# A helical minibinder on a Rothia glucose transporter subunit

The surface this binder covers has a hydrophobic center rich in methionine, bordered by polar loops and several acidic side chains. It belongs to the PTS glucose transporter subunit IIABC from Rothia, and the sequence shown may represent a single domain. The binder, 64 residues long, lays two helices across it.

Target sequence: MFGFGKKKKAEEAPAPAEATPAGPLGEELVAPATGTYKPLTTVADPVFAQGMMGEGFAVDPSEGTVVAPVTGEIALLQDSLHAFMIRSEDGAEVLVHVGIDTVELGGRGFTSTAEIGQKVTAGEPLITVDWAKIESEIPSKEVMVIVTNSKAFGVARDDETQRPVTAGDKVANTVKK

Starting binder: QRRRRRRLRAIIILIRIIINFMEIFRERRERREEEGDEEAEEELEELLRHFLKLMFRLFPPVLQ

Here is the predicted structure of the unmutated complex.
């Protein structure tokens, strides 16, 4: 049996653990919600799970508060509040996508006073989600954090074990490539 | 005027996301063509369809 016959070339189907930071650690990334940390490869959307949007991680939330995962400035905030992007101080473009198919709710169940251009600190509450009201209407609650400018930045995850986290817990760093 | 600047900013972000996706997509397609794996190529095409759907959700009516 030749070894390369089966080592799956995991870069293709399940995104491999992208565990190799190439450079010095950059900005801290924190859990965007209280709940269960899980590797991005385990989320229910294949585009995110296979790393096609960039490197990142997810939380299966147990509470409704979604916090800024990084210190920076809000660059994008969808009217339905299901997604926003923060540009970090080191230039990473950090997308937060709240739940799967949540755009279909049109903002129902979501509240926020955040605005585009607002400067934020990692761990700062930005969005409140009433999960009890909406969770039966969507396939999954997963809150995903993705660094989308993947030519310039990757993500060094501290620990890929599924485990409890509290919103604001440090879980990763950006890495300049 | 402020609304136009927000729309332009969103378009620039959208373009960067698409470029990053297409780079990853091309690399994976090239690798799978070398291996001749038809099932893996089908999975890539499905990923492209899902990506297009996702872009519509993230950037609904930049053009509206």
């Amino acid at each position: 049996m030749f070894g390369f016959g089966k080592k799956k070339k995991a870069e293709e189907a399940p995104a491999p653990a992208e565990a190799t930071p190439a450079g010095p650690l950059g900005e801290e990334l924190v859990a965007p919600a209280t709940g269960t940390y899980k590797p991005l490869t385990t989320v229910a959307d294949p585009v995110f799970a296979q790393g096609m949007m960039g490197e990142g991680f997810a939380v299966d939330p147990s509470e409704g508060t979604v916090v800024a995962p990084v210190t920076g400035e809000i660059a994008l905030l969808q009217d339905s509040l299901h997604a926003f992007m923060i540009r970090s101080e080191d230039g990473a473009e950090v997308l937060v996508h709240v739940g799967i198919d949540t755009v279909e709710l049109g903002g129902r169940g979501f509240t926020s006073t955040a605005e585009i251009g607002q400067k934020v600190t990692a761990g700062e509450p930005l969005i409140t989600v009433d999960w009890a009201k909406i969770e039966s209407e969507i396939p999954s609650k997963e809150v995903m954090v993705i660094v989308t400018n993947s030519k310039a930045f990757g993500v060094a995850r501290d620990d890929e074990t599924q485990r409890p986290v509290t919103a604001g817990d440090k879980v990763a760093n950006t890495v300049k490539k | 005027q402020r609304r136009r600047r927000r729309r332009l900013r969103a378009i620039i972000i959208l373009i960067r996301i698409i470029i990053n996706f297409m780079e990853i997509f091309r690399e994976r397609r090239e690798r799978r063509e070398e291996e001749g794996d038809e099932e893996a190529e089908e999975e890539l095409e499905e990923l492209l369809r899902h990506f297009l759907k996702l872009m519509f959700r993230l950037f609904p009516p930049v053009l509206q």

No experiment underlies this account: structures and binding outcomes alike are computed.

Binder helix 1 runs past target L76, M85, T148 and M52. Helix 2 covers target P46, V47 and M53 and reaches toward D101. Every replacement is in the binder, and each step starts from the best design so far.

## The polar border and the hydrophobic center

Step 1. After R16→V/N20→D/R32→A, the binder is predicted to hold the target about as tightly as the starting design does. V16 gives up a salt bridge to target E93 but also escapes the like charge of target R87, effects that may cancel. Position 20 trades a hydrogen bond to the target backbone at T148 for one at S150, and position 32 makes no lasting contact. The starting design stays.

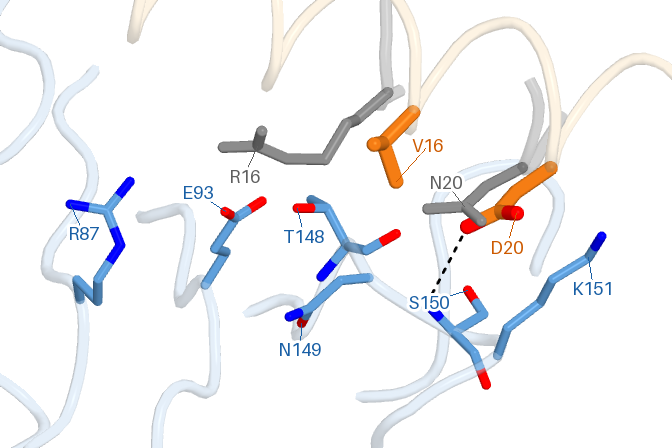
N20→D and R16→V near target R87, E93, T148 and S150, with old side chains gray, new ones orange and target residues blue. Dashes in these pictures mark polar contacts in a single prediction; the discussion ignores those that don't recur across predictions.

Step 2. Carrying L47→K/F51→I, the design is expected to be a weaker binder. L47 originally rests against target P46, V47, Q50 and M52, and F51 against V47 and M53. The variant cannot be placed reliably, but adding a charge and removing a ring plausibly spoils the fit to this nonpolar patch.

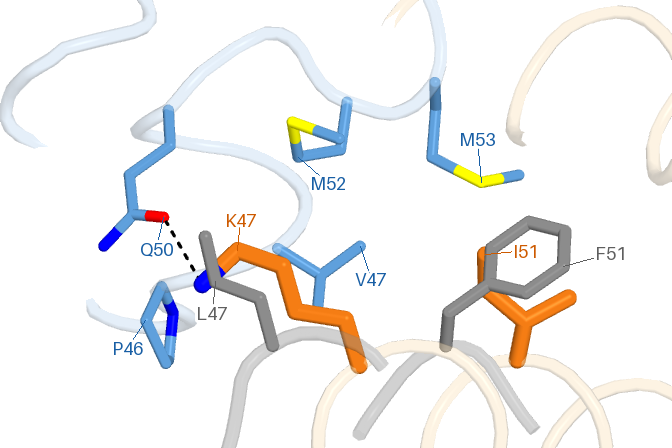
L47→K and F51→I beside target P46, V47, M52 and M53.

Step 3. In a word, the prediction for R16→Y/L54→D is worse. Y16 loses the salt bridge and finds no steady partner. Where L54 covers target V47, F48 and M53, aspartate instead sits near the negative charge of target D45. Exchanging packing for repulsion is the likelier cost.

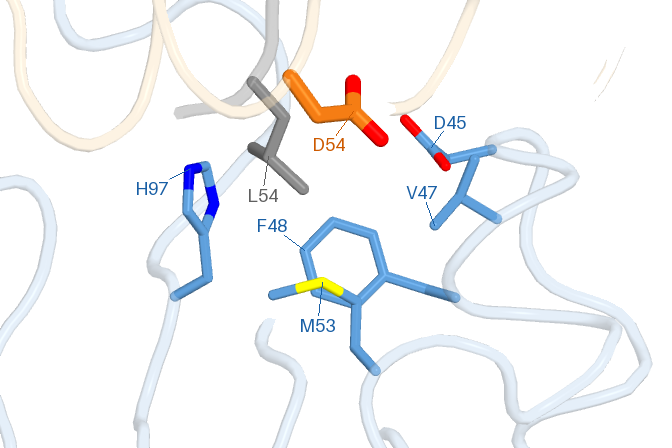
L54→D among target D45, V47, F48 and M53.

## The beginning of helix 1

Step 4. Upon R2→K/R6→E, the complex is predicted to form more readily. Position 2 stays clear of the target, and E6 leans on target I116 just as arginine does. Elsewhere, binder N20 gains a hydrogen bond to the backbone of target M53, while binder L54 and L58 lose their packing on target M53 and L95, respectively. These contacts do not clearly explain the gain. Both replacements are carried forward.

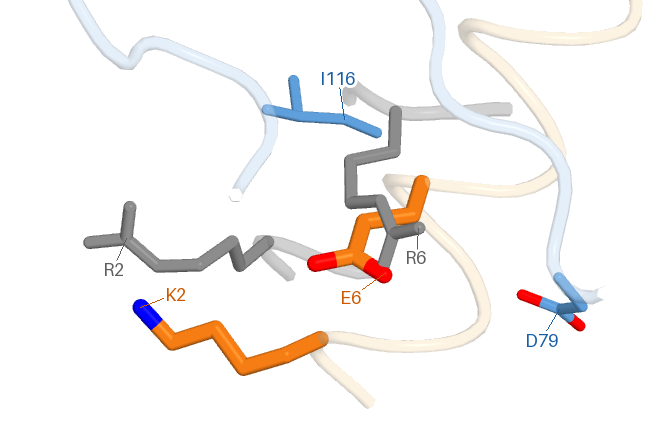
R6→E and R2→K, with target D79 and I116.

## Around the target's paired methionines

Step 5. Judged against the best design so far, the R16→V/E39→A/F51→H variant has a far looser predicted hold, and its position on the target is uncertain. E39 has no steady contact to lose, and V16 is tolerated in the combination of step 1. Suspicion therefore falls on H51, a polar ring where phenylalanine meets target V47 and M53.

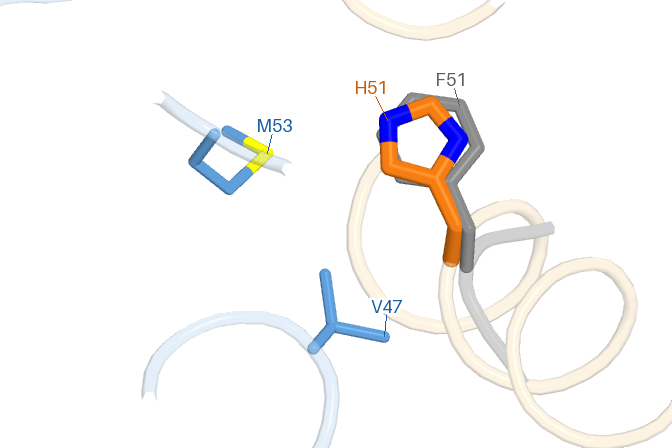
F51→H next to target V47 and M53.

Step 6. Should I13→F/N20→S/I24→D be made, recognition is expected to deteriorate sharply. No dependable arrangement emerges, leaving only the old contacts as clues. Phenylalanine may crowd the place I13 fills against target A75, L76 and M85, serine alters a hydrogen-bonding position, and a short, charged aspartate seems a poor substitute for I24 against target M52.

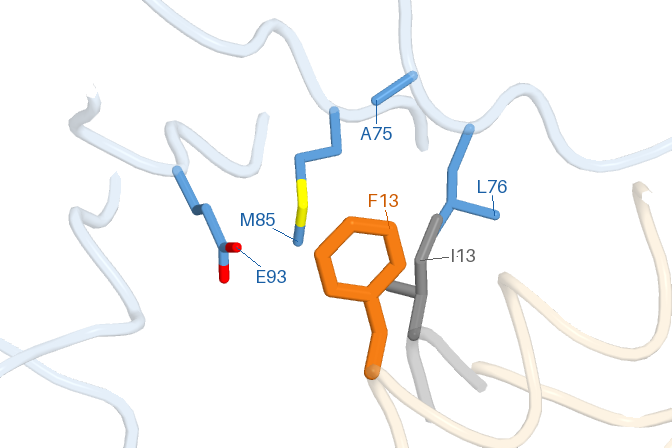
I13→F near target A75, L76 and M85.

Step 7. After F21→Y/L47→F, the modelled binder holds on far more loosely, with no well-defined placement. Both original residues touch target M52, and L47 also fits against target P46, V47 and Q50. An added hydroxyl and a larger ring look conservative, so the result suggests that shape matters here as well as hydrophobicity.

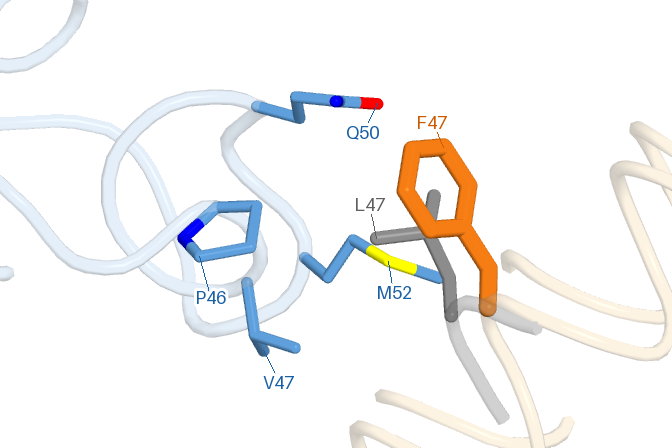
L47→F beside target P46, V47, Q50 and M52.

Step 8. Carrying N20→M/M55→E/L58→N, the design is predicted to be a much weaker binder, and its new contacts are unresolved. Methionine cannot reproduce the side-chain hydrogen bonds of N20. Glutamate brings charge where M55 grazes target M53, and asparagine replaces a leucine lying against target H97. Any of these could contribute.

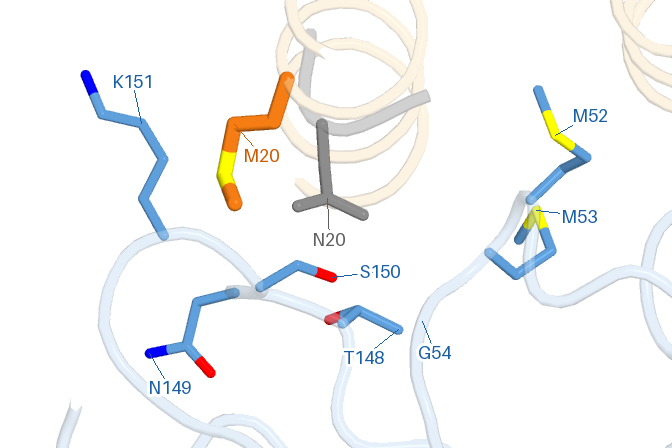
N20→M laid onto the earlier design's pose, near target M53, T148 and S150.

Step 9. The computed verdict on R28→K/L47→E/F59→N is, in brief, far worse. Beforehand, R28 bonds to the backbone of target Q50, L47 covers the patch around target V47, and F59 touches target L76 and Q78. The variant yields no trustworthy geometry, though a carboxylate on that patch is a likely liability.

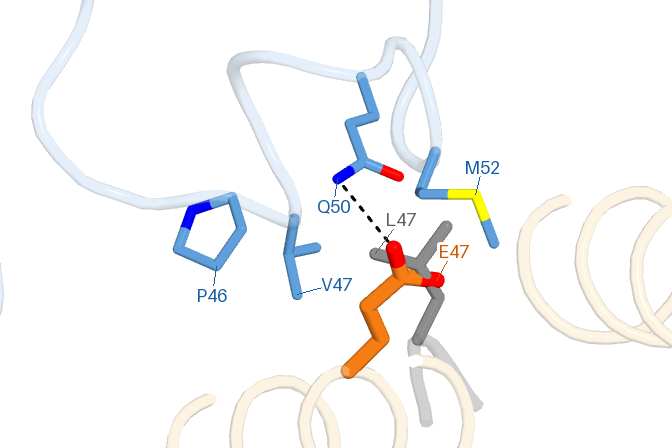
L47→E with target P46, V47, Q50 and M52.

Step 10. Upon L47→E/P60→N, the complex is expected to form far less readily, again without a settled structure. The recurrence of E47 adds to the case against charge there. However, the proline that touches target V103 is also removed, so the blame cannot be divided.

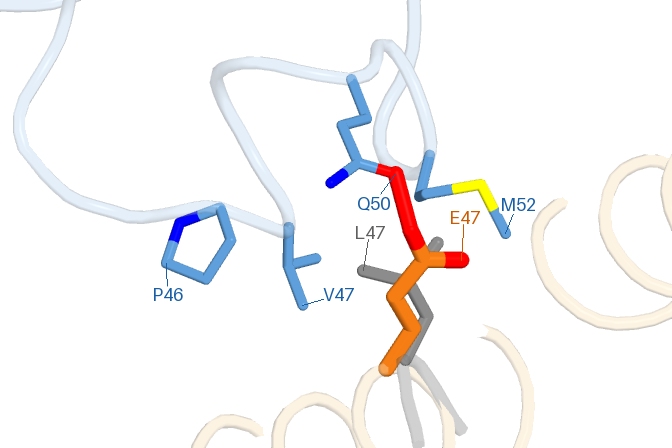
L47→E facing target P46, V47, Q50 and M52.

Step 11. Against the best design so far, still that of step 4, the N20→Q/F21→N variant's modelled hold is far looser. N20 bonds to the target backbone at M53, T148 and S150, whereas Q20 keeps only the bond to T148. N21 still touches target M52 and bonds to its backbone, but binder I24 loses M52 and binder R28 loses its bond to target Q50. The new polar contact apparently cannot make up for thinner cover over the methionine.

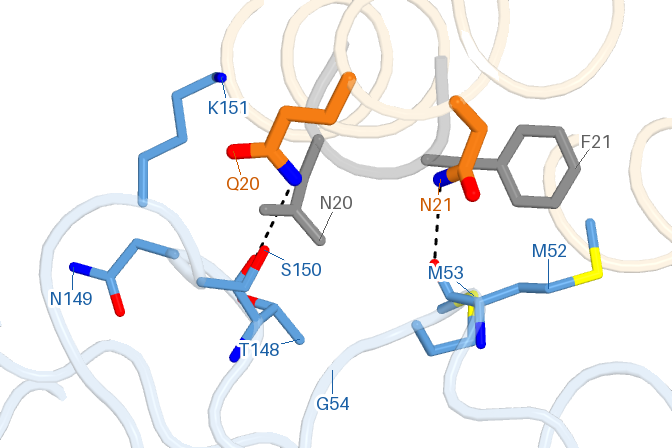
N20→Q and F21→N near target M52, M53, T148 and S150.

Step 12. Should N20→G/I24→K/R57→G be made, recognition is predicted to improve. G20 gives up the asparagine's contacts, while K24 keeps the packing on target M52 and adds a hydrogen bond to target S150. Lysine suits such a boundary, having a nonpolar stem and a polar tip. G57 loses salt bridges to target D101 and E104, but its backbone bonds to target H82.

The binder also shifts, perhaps because the glycines make room. Its E23 gains a salt bridge to target K151, its R31 one to target E12, and its R28 a hydrogen bond to target Q50, while its F25 and R28 come away from target M52. No single replacement can claim the gain, and all three are carried forward.

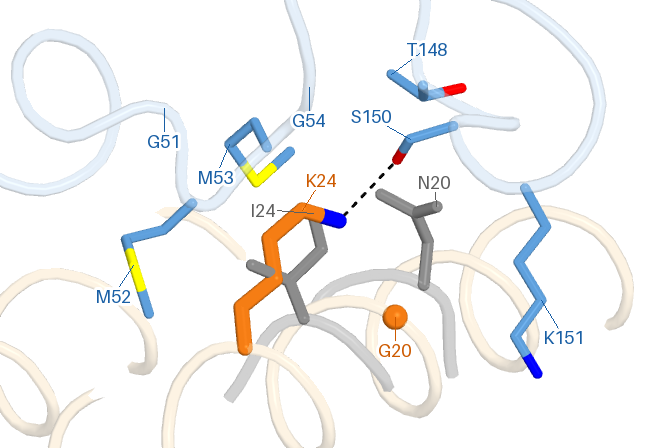
N20→G and I24→K near target M52, T148, S150 and K151.

## The acidic rim and the margins of the interface

Step 13. After H50→R/L52→E, the binder is predicted to hold on more tightly than the best design so far. H50 simply rests on target P46, whereas R50 keeps that contact and forms salt bridges to target D45 and D101. Binder K53 also settles against target D101 and E104, although the bridge from binder R31 is lost. Position 52 has no steady contact before or after, so the arginine's reach and charge are the likelier cause. Both replacements are kept.

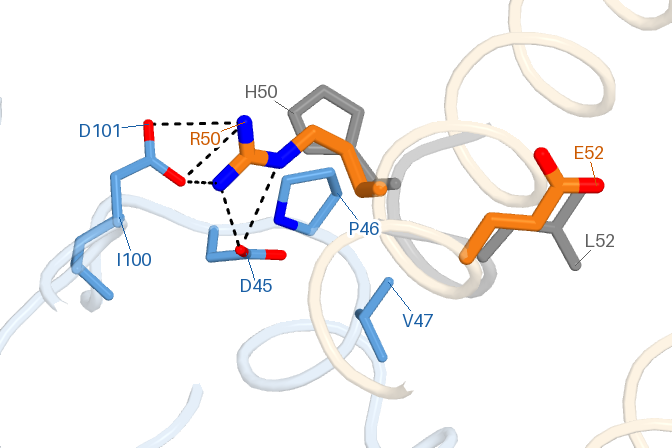
H50→R and L52→E, with target D45, P46 and D101.

Step 14. Carrying E43→M/K53→E, the design is expected to be a far weaker binder, and it finds no convincing seat on the target. K53 forms salt bridges with target D101 and E104, so reversing its charge probably turns attraction into repulsion. E43 makes no lasting contact, but its replacement may matter too.

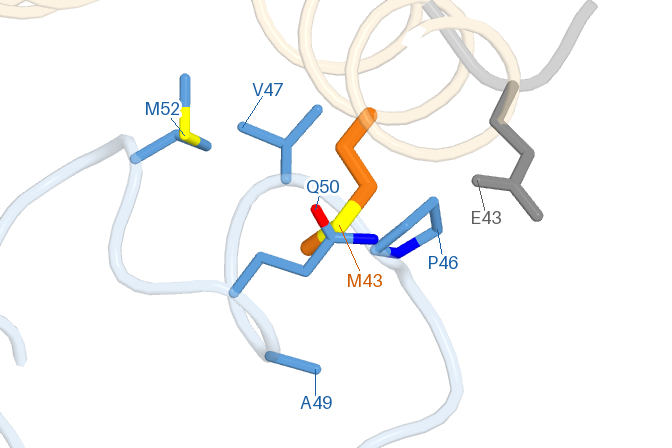
E43→M laid onto the earlier design's pose, with target P46, V47, Q50 and M52.

Step 15. Summed up briefly, the prediction for R16→V/E43→M is far worse, with the bound geometry left in doubt. V16 removes the salt bridge to target E93. That loss is tolerated in step 1, although in a different background, which points tentatively to M43.

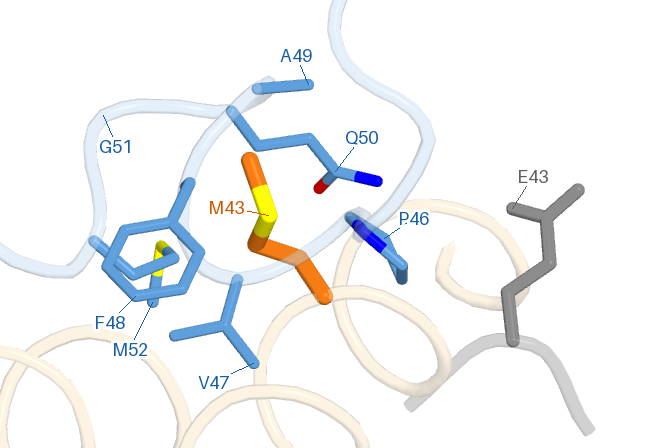
E43→M overlaid on the earlier design's pose, beside target P46 through M52.

Step 16. Upon R9→Q/E43→M, the modelled complex forms far less readily and has no reliable arrangement. Neither original residue steadily touches the target, so contacts do not explain the loss. M43 is common to steps 14 through 16 and may disturb the binder's charge balance or helix packing, but it is never tested alone.

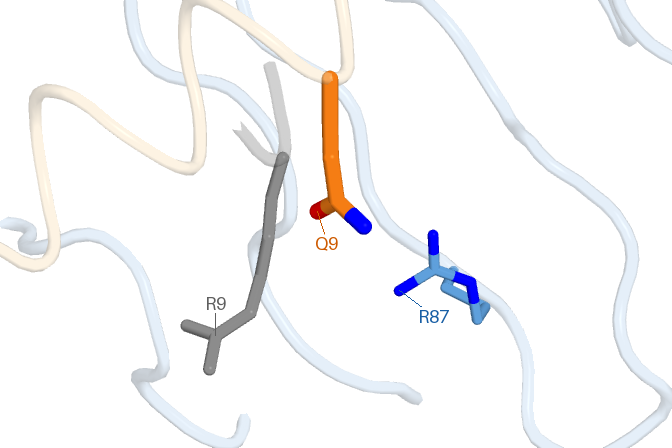
R9→Q laid onto the earlier design's pose, with target R87.

## The interface as a whole

The best design overall comes from step 13 and combines R2→K/R6→E/N20→G/I24→K/H50→R/L52→E/R57→G. It is predicted to bind far better than the starting design, and its interface is modelled with confidence.

Final binder: QKRRRERLRAIIILIRIIIGFMEKFRERRERREEEGDEEAEEELEELLRRFEKLMFGLFPPVLQ

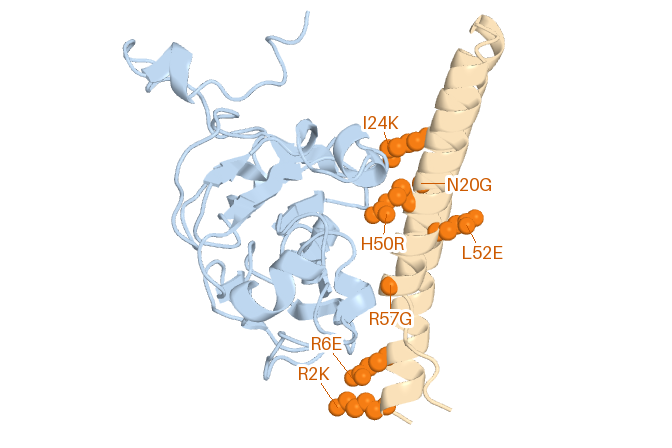
The final complex, with the target pale blue, the binder pale orange and side chains that differ from the start as orange spheres.

The predictions favor a closely fitted hydrophobic center. Binder L47, F51 and L54 cover target P46, V47, F48 and M53, binder I17 and F21 meet target M53 and M52, and binder I13 lies against target L76 and M85. Every variant that alters position 13, 21, 47, 51 or 54 fares worse, always alongside other replacements, so charge, polarity and added bulk all look risky there.

At the border, the predictions favor long, charged side chains with matching partners: binder R50 and K53 toward target D45, D101 and E104, binder E23 toward target K151, and binder K24 across target M52 to S150. In company with K24, they also favor glycine at positions 20 and 57, even at the price of existing polar contacts. They disfavor the combinations that put an acid at binder position 53 or 54, near the target's own acids, or methionine at position 43.